Oily side chains and acidic ones lie side by side on the helices of ParE, a plasmid stabilization system protein from Pedobacter. A nanobody aimed at this surface has to accommodate both groups that avoid water and groups that resist losing it. Every structure and binding outcome here comes from computation, not experiment.

The target sequence is: MELSVSFSEEAYETLFAIGVFLEDSWGYEYANKFINSVYQKIDLVAIQPFIYEPISLDNNVRKGVISKFTSFYYQVYEKEIRILFFFDNRQEPLIT

The starting nanobody is: QVQLQESGGGLVQPGGSLRLSCAASGFTVSTSMTSWVRQAPGEGREWVSVIGRKGKFIYYVDSVKGRFTIARDNVKNTLYLLMDSLKSDDTAVYYCAKYDIRGYGVTNRYWGQGTQVTVSS

Modelled complex:
Amino acid sequence: MELSVSFSEEAYETLFAIGVFLEDSWGYEYANKFINSVYQKIDLVAIQPFIYEPISLDNNVRKGVISKFTSFYYQVYEKEIRILFFFDNRQEPLIT
Amino acid sequence: QVQLQESGGGLVQPGGSLRLSCAASGFTVSTSMTSWVRQAPGEGREWVSVIGRKGKFIYYVDSVKGRFTIARDNVKNTLYLLMDSLKSDDTAVYYCAKYDIRGYGVTNRYWGQGTQVTVSS
């Protein structure tokens, strides 16, 4: 049974910040392909919500993978999955 | 300082149209990630549309695709939301927002005070 999907505010903000940065760096078509791949992965997780192992059993948070650069974090509830935020490892701070 | 002021809301009949405006100061709309977000009473906030810094990256939530259009006017430094074919489900307070981004992350968020859109049933 396919679960419904909800996004936290941070999930929207981090996803779109990555998209905007990709558009700046490699153009609209690349950024659009990235967004499409995110939704394709989220659709898979809505069908198979337990495909990724929990990173914390106390709060039922799981880490999924979009690409070698981008991950997302989500929780599974009885009737929905909740996308918490996205993280792109290319955003690491410059050397301090 | 960053300021955002929404206007153009009001009462419309189903099927009607409105244009929301977000007058901006303290930053340049045409080089900023900006969005329209709405909130109905007793509900969470919904991201309606986003436009990227170059103006080509554009997102719409599925419920408004084909009906709403996000646009910018560089001369007036104003973000717009053109709303057509309005439905009762579109009734909400609409906010514009500006985001400070460092690399792939949001470091700050700025919100306007909102403008009410009411679609009569």

Residues are numbered sequentially along each chain, not by an antibody scheme. Each variant is made from, and compared with, the baseline, the best design so far.

What does S32A/G105A, in the binding loops CDR1 and CDR3, do to the starting nanobody?

Computed binding goes up, and this variant becomes the baseline. The starting design cannot be placed reliably on ParE, and neither new alanine touches the target consistently. Alanine may restrain a loop that glycine leaves flexible, but the contacts do not explain the gain, and neither mutation can be credited alone.

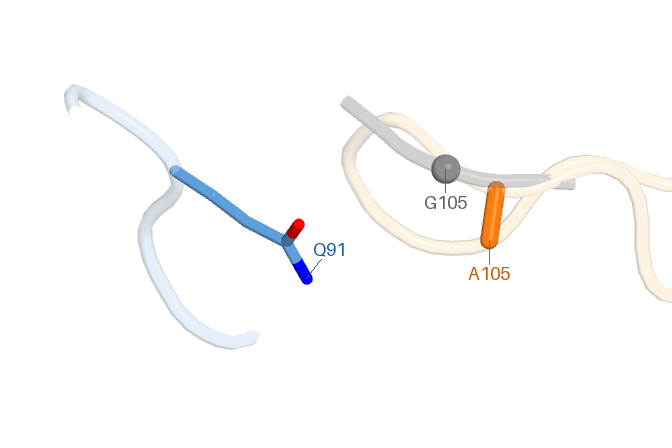
G105A is shown with the old residue in gray, the new in orange and target Gln91 in blue. The close-ups each come from a single predicted structure, whose polar contacts are dashed; the text counts only contacts that most of the models share.

What happens with Y104L, in CDR3?

Computed binding is about the same, so the baseline stays. Leucine lies against the same target residues as tyrosine: Ile18, Phe21, Asp88, Arg90 and Gln91. It gives up a hydrogen bond to Asp88, which seems to matter little in this baseline.

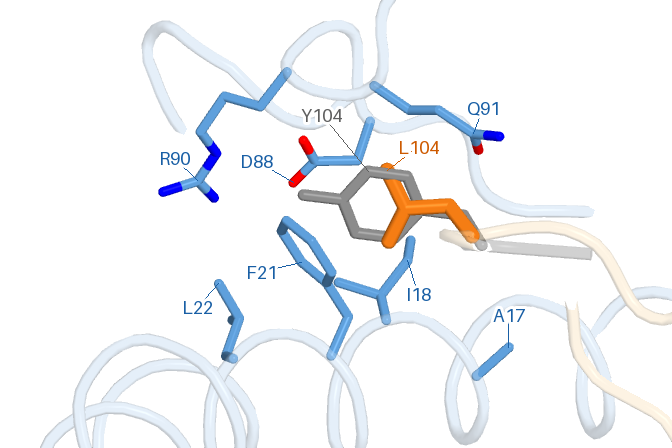
Y104L is shown with target Ile18, Phe21, Asp88, Arg90 and Gln91.

How does the neighboring pair Y104N/A105W fare?

Predicted binding holds level, and the pair is dropped. Asparagine loses target Asp88 and Arg90 but hydrogen-bonds to Gln91. Tryptophan reaches target Thr14, and binder Ile101 meets target Val20, so gains may offset losses.

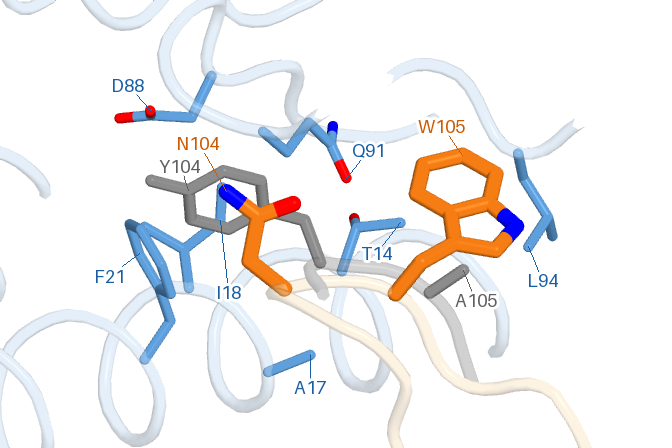
Y104N/A105W is shown with target Thr14, Ile18, Phe21 and Gln91.

What about R109K, which exchanges one positive side chain for another in CDR3?

It is predicted to stabilize the complex greatly and joins the baseline. Arginine forms a salt bridge with target Glu13, whereas lysine pairs with both Glu9 and Glu13, a helical turn apart. Its compact charged tip may fit better between them. Elsewhere, binder Met33, Arg45 and Tyr59 gain contacts with target Ala17, Glu9 and Asn32, respectively, while binder Phe57 loses a backbone hydrogen bond to target Glu23.

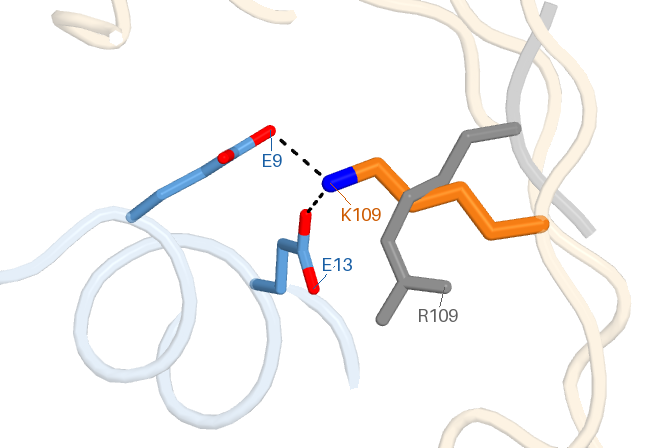
R109K is shown with target Glu9 and Glu13.

What follows from Y99T, near the start of CDR3?

Computed binding goes down sharply, and tyrosine stays. Binder Tyr99 rests against target Glu13, but with threonine the nanobody has no dependable placement. The shorter side chain may fail to reach the helix or support the loop.

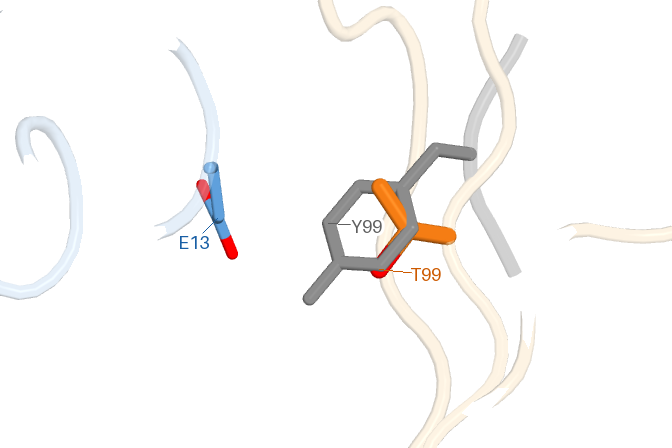
Y99T is shown with target Glu13.

How does Y104F, which removes a hydroxyl group, compare?

It is expected to hurt badly and is discarded. The ring keeps most of its target neighbors but loses Leu22. Other contacts shift, with binder Met33, Arg45 and Arg53 leaving target Ala17, Glu9 and Val20, respectively. Tyr104 has no hydrogen bond in this baseline, and leucine is tolerated in the earlier one, so local contacts do not explain the size of the drop.

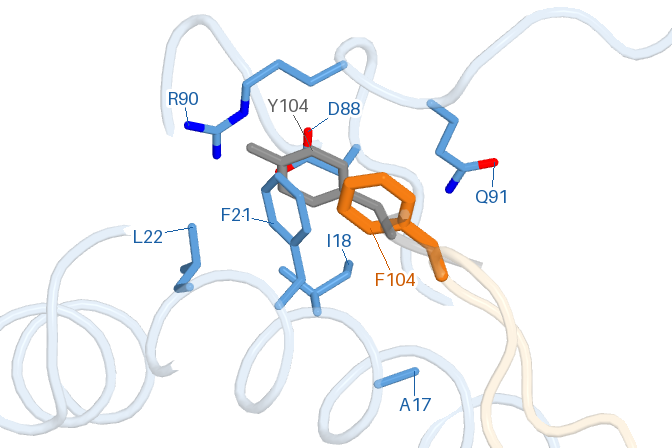
Y104F is shown with target Ile18, Phe21, Leu22, Asp88, Arg90 and Gln91.

What is the effect of V106I/T107V, further along CDR3?

The pair is expected to help, and both mutations are carried forward. Binder Val106 only grazes target Glu13 and Ala17, while isoleucine, one carbon larger, settles against them. Position 107 has no lasting target contact either way. Better filling at 106 is a plausible cause, though the two mutations are not tested separately.

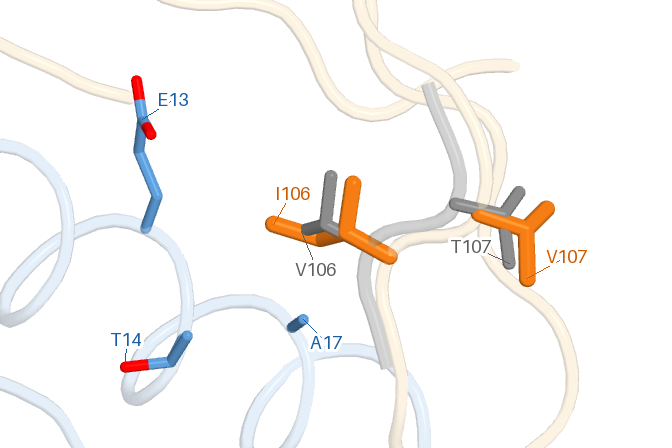
V106I/T107V is shown with target Glu13, Thr14 and Ala17.

Where does G103S, in the same loop, leave the design?

Computed binding is essentially unchanged, and glycine stays. Glycine brushes target Phe21, and serine adds only faint contacts with Arg90, Gln91 and Glu92. Binder Arg53 and Ile101 gain some packing while Tyr104 loses some, with no apparent net benefit.

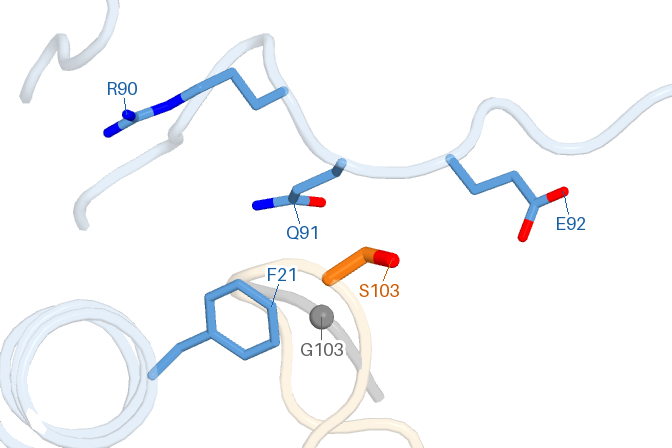
G103S is shown with target Phe21, Arg90, Gln91 and Glu92.

What comes of M33R/I101L, in CDR1 and CDR3?

The pair is predicted to destabilize the complex severely and is rejected. Binder Met33 covers target Phe16, Ala17 and Val20, and binder Ile101 shares the latter two. The variant has no reliable bound arrangement. A charge on this nonpolar patch is a likely problem, but leucine's different branching could also contribute.

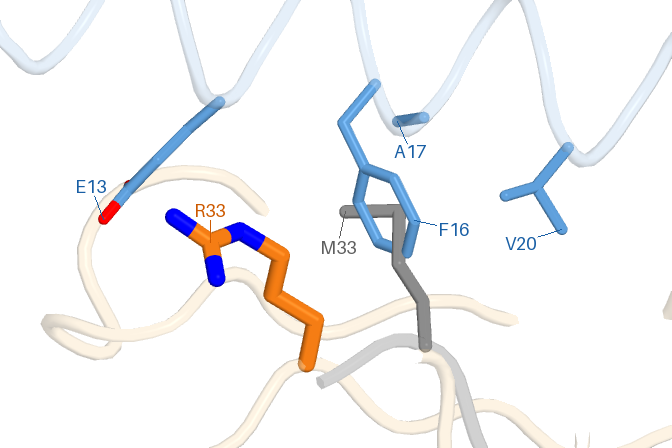
M33R is shown with target Glu13, Phe16, Ala17 and Val20.

And Y99W/I106P, both in CDR3?

Computed binding goes down steeply, so the baseline stands. Binder Tyr99 hydrogen-bonds to target Glu13, and binder Ile106 sits against Glu13 and Ala17, but the variant cannot be positioned with confidence. Tryptophan lacks tyrosine's hydroxyl and proline constrains the backbone, so either could be responsible.

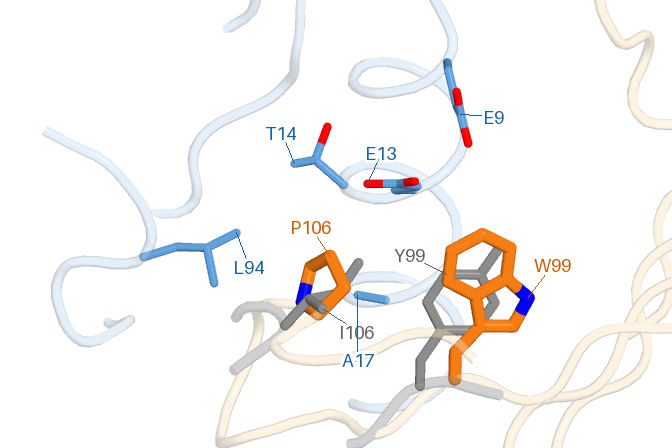
Y99W/I106P is shown with target Glu9, Glu13, Thr14 and Ala17.

What does K109R do in the present baseline?

It is expected to hurt greatly, and lysine stays. Arginine keeps the salt bridge to target Glu13 but loses the one to Glu9, while binder Phe57 replaces Lys54 against target Glu23. This reversal supports the inference that engaging both Glu9 and Glu13 matters more than charge alone.

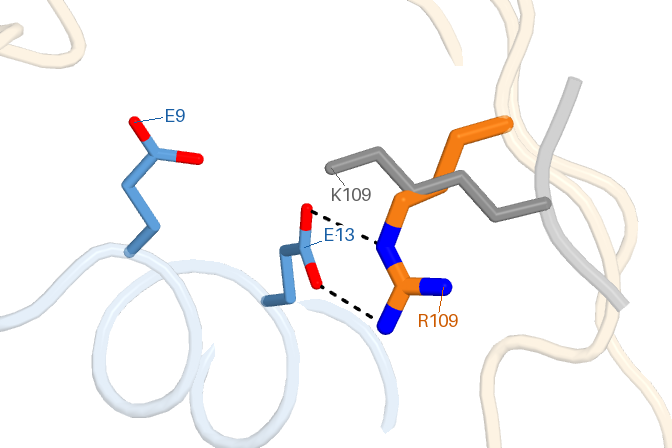
K109R is shown with target Glu9 and Glu13.

How does the complex respond to K54Y, in CDR2?

Its predicted stability is about the same, and the mutation is not kept. Tyrosine preserves lysine's contact with target Glu23 and adds packing and a hydrogen bond to Asp24. That bond may only repay the cost of displacing water from the acid.

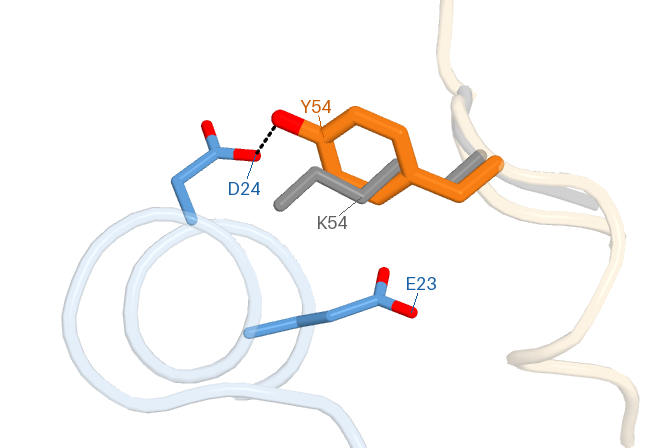
K54Y is shown with target Glu23 and Asp24.

What if F57W enlarges an aromatic ring in CDR2?

This is predicted to destabilize the complex strongly, so phenylalanine stays. Binder Phe57 nestles among target Phe16, Gly19, Val20, Ala31 and Ile35. Tryptophan loses Ala31 but gains hydrogen bonds to Glu23 and Asn32. Meanwhile, binder Tyr59 switches its hydrogen bond from target Asn32 to Tyr39, and binder Met33 and Arg53 lose target Ala17 and Val20. The bulkier ring seems to disturb the surrounding fit.

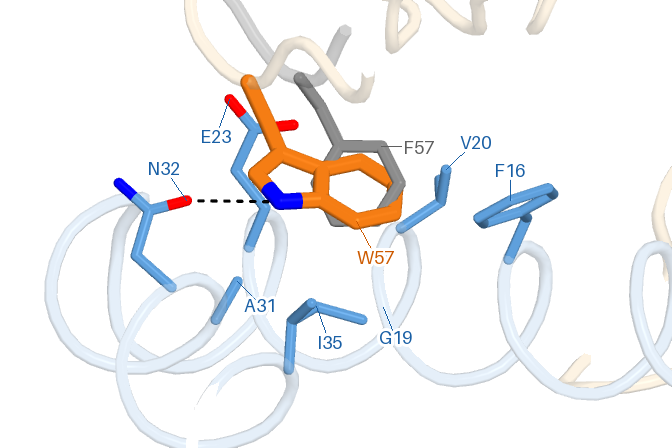
F57W is shown with target Phe16, Gly19, Val20, Glu23, Ala31, Asn32 and Ile35.

What results from I106T, which puts a hydroxyl at this CDR3 position?

Computed binding goes down, and isoleucine is retained. The smaller, more polar threonine still touches target Glu13 but not Ala17, and binder Tyr99 loses its hydrogen bond to Glu13. This fits the idea that nonpolar bulk is useful at 106.

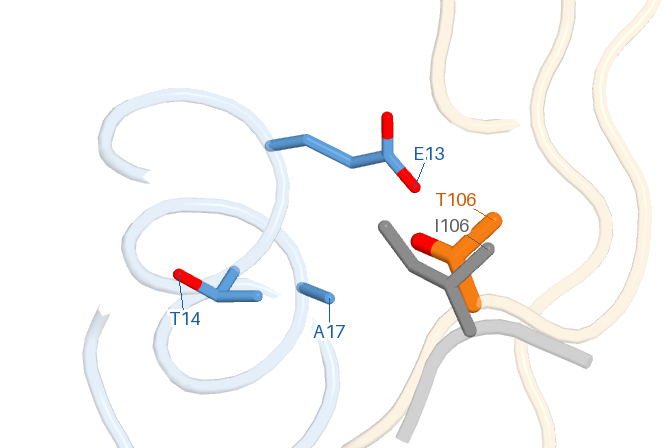
I106T is shown with target Glu13, Thr14 and Ala17.

How does A105G/K109R, in CDR3, turn out?

It is expected to hurt substantially and is set aside. Glycine loses the contact that binder Ala105 now makes with target Gln91, and arginine loses the bridge to target Glu9. Because K109R alone causes a large predicted drop, glycine's share is unknown.

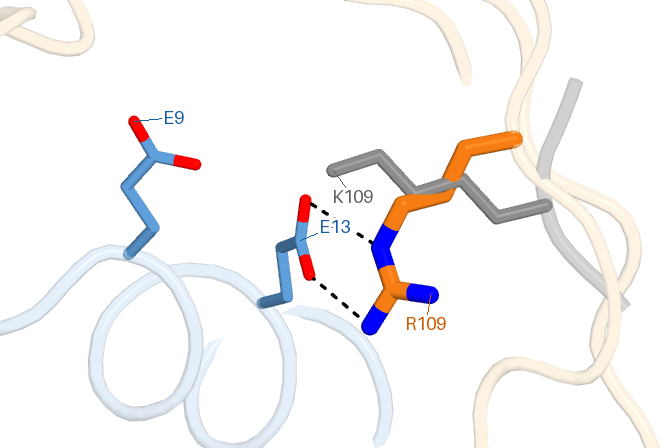
K109R from this pair is shown with target Glu9 and Glu13.

What does R102S/K109R, in the same loop, do?

Computed binding goes far down, and the baseline is unchanged. Binder Arg102 only skims target Leu94, and serine makes no persistent contact. The new Arg109 again misses target Glu9, which could account for the result without any contribution from serine.

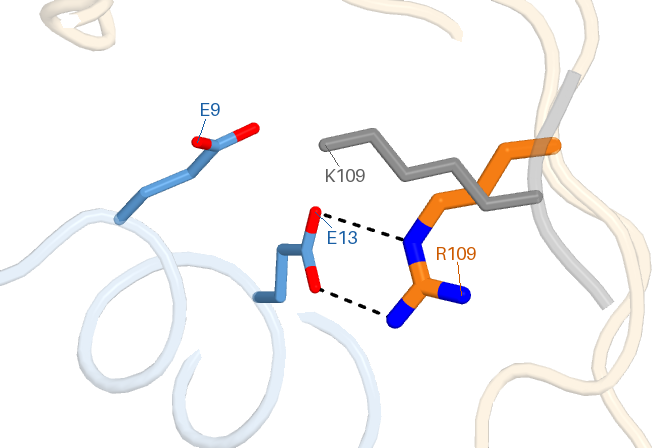
K109R from this variant is shown with target Glu9 and Glu13.

The best design overall carries S32A/G105A/V106I/T107V/R109K. It has a confidently modelled interface and is predicted to bind far better than the start.

Its sequence is: QVQLQESGGGLVQPGGSLRLSCAASGFTVSTAMTSWVRQAPGEGREWVSVIGRKGKFIYYVDSVKGRFTIARDNVKNTLYLLMDSLKSDDTAVYYCAKYDIRGYAIVNKYWGQGTQVTVSS

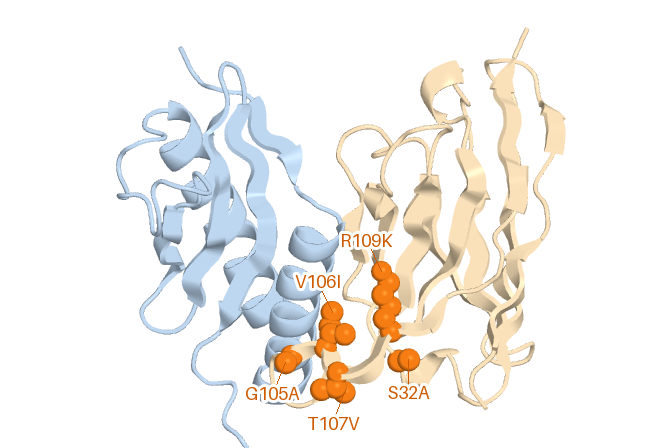
The final complex is shown with ParE in pale blue, the nanobody in pale orange and side chains that differ from the start as orange spheres.

The predictions favor a binder that matches each part of this surface closely. At target Glu9 and Glu13, they favor lysine at binder position 109 to bridge both acids, tyrosine at 99 to hydrogen-bond to Glu13, and isoleucine at 106 to span Glu13 and Ala17. Over the nonpolar patch around target Phe16, Ala17 and Val20, they favor phenylalanine at binder position 57, along with Met33 and Ile101, which are tested only together. Binder Tyr104 reaches from target Ile18 and Phe21 to the Arg90 loop and is best kept, although an earlier baseline tolerates replacements.

The predictions argue against arginine at binder position 109, threonine at 99 or 106, tryptophan at 57, phenylalanine at 104 and, less certainly, a charge at 33. Extra hydrogen bonds do not by themselves raise computed binding, which appears to depend more on side chains of suitable size and a well-placed charge.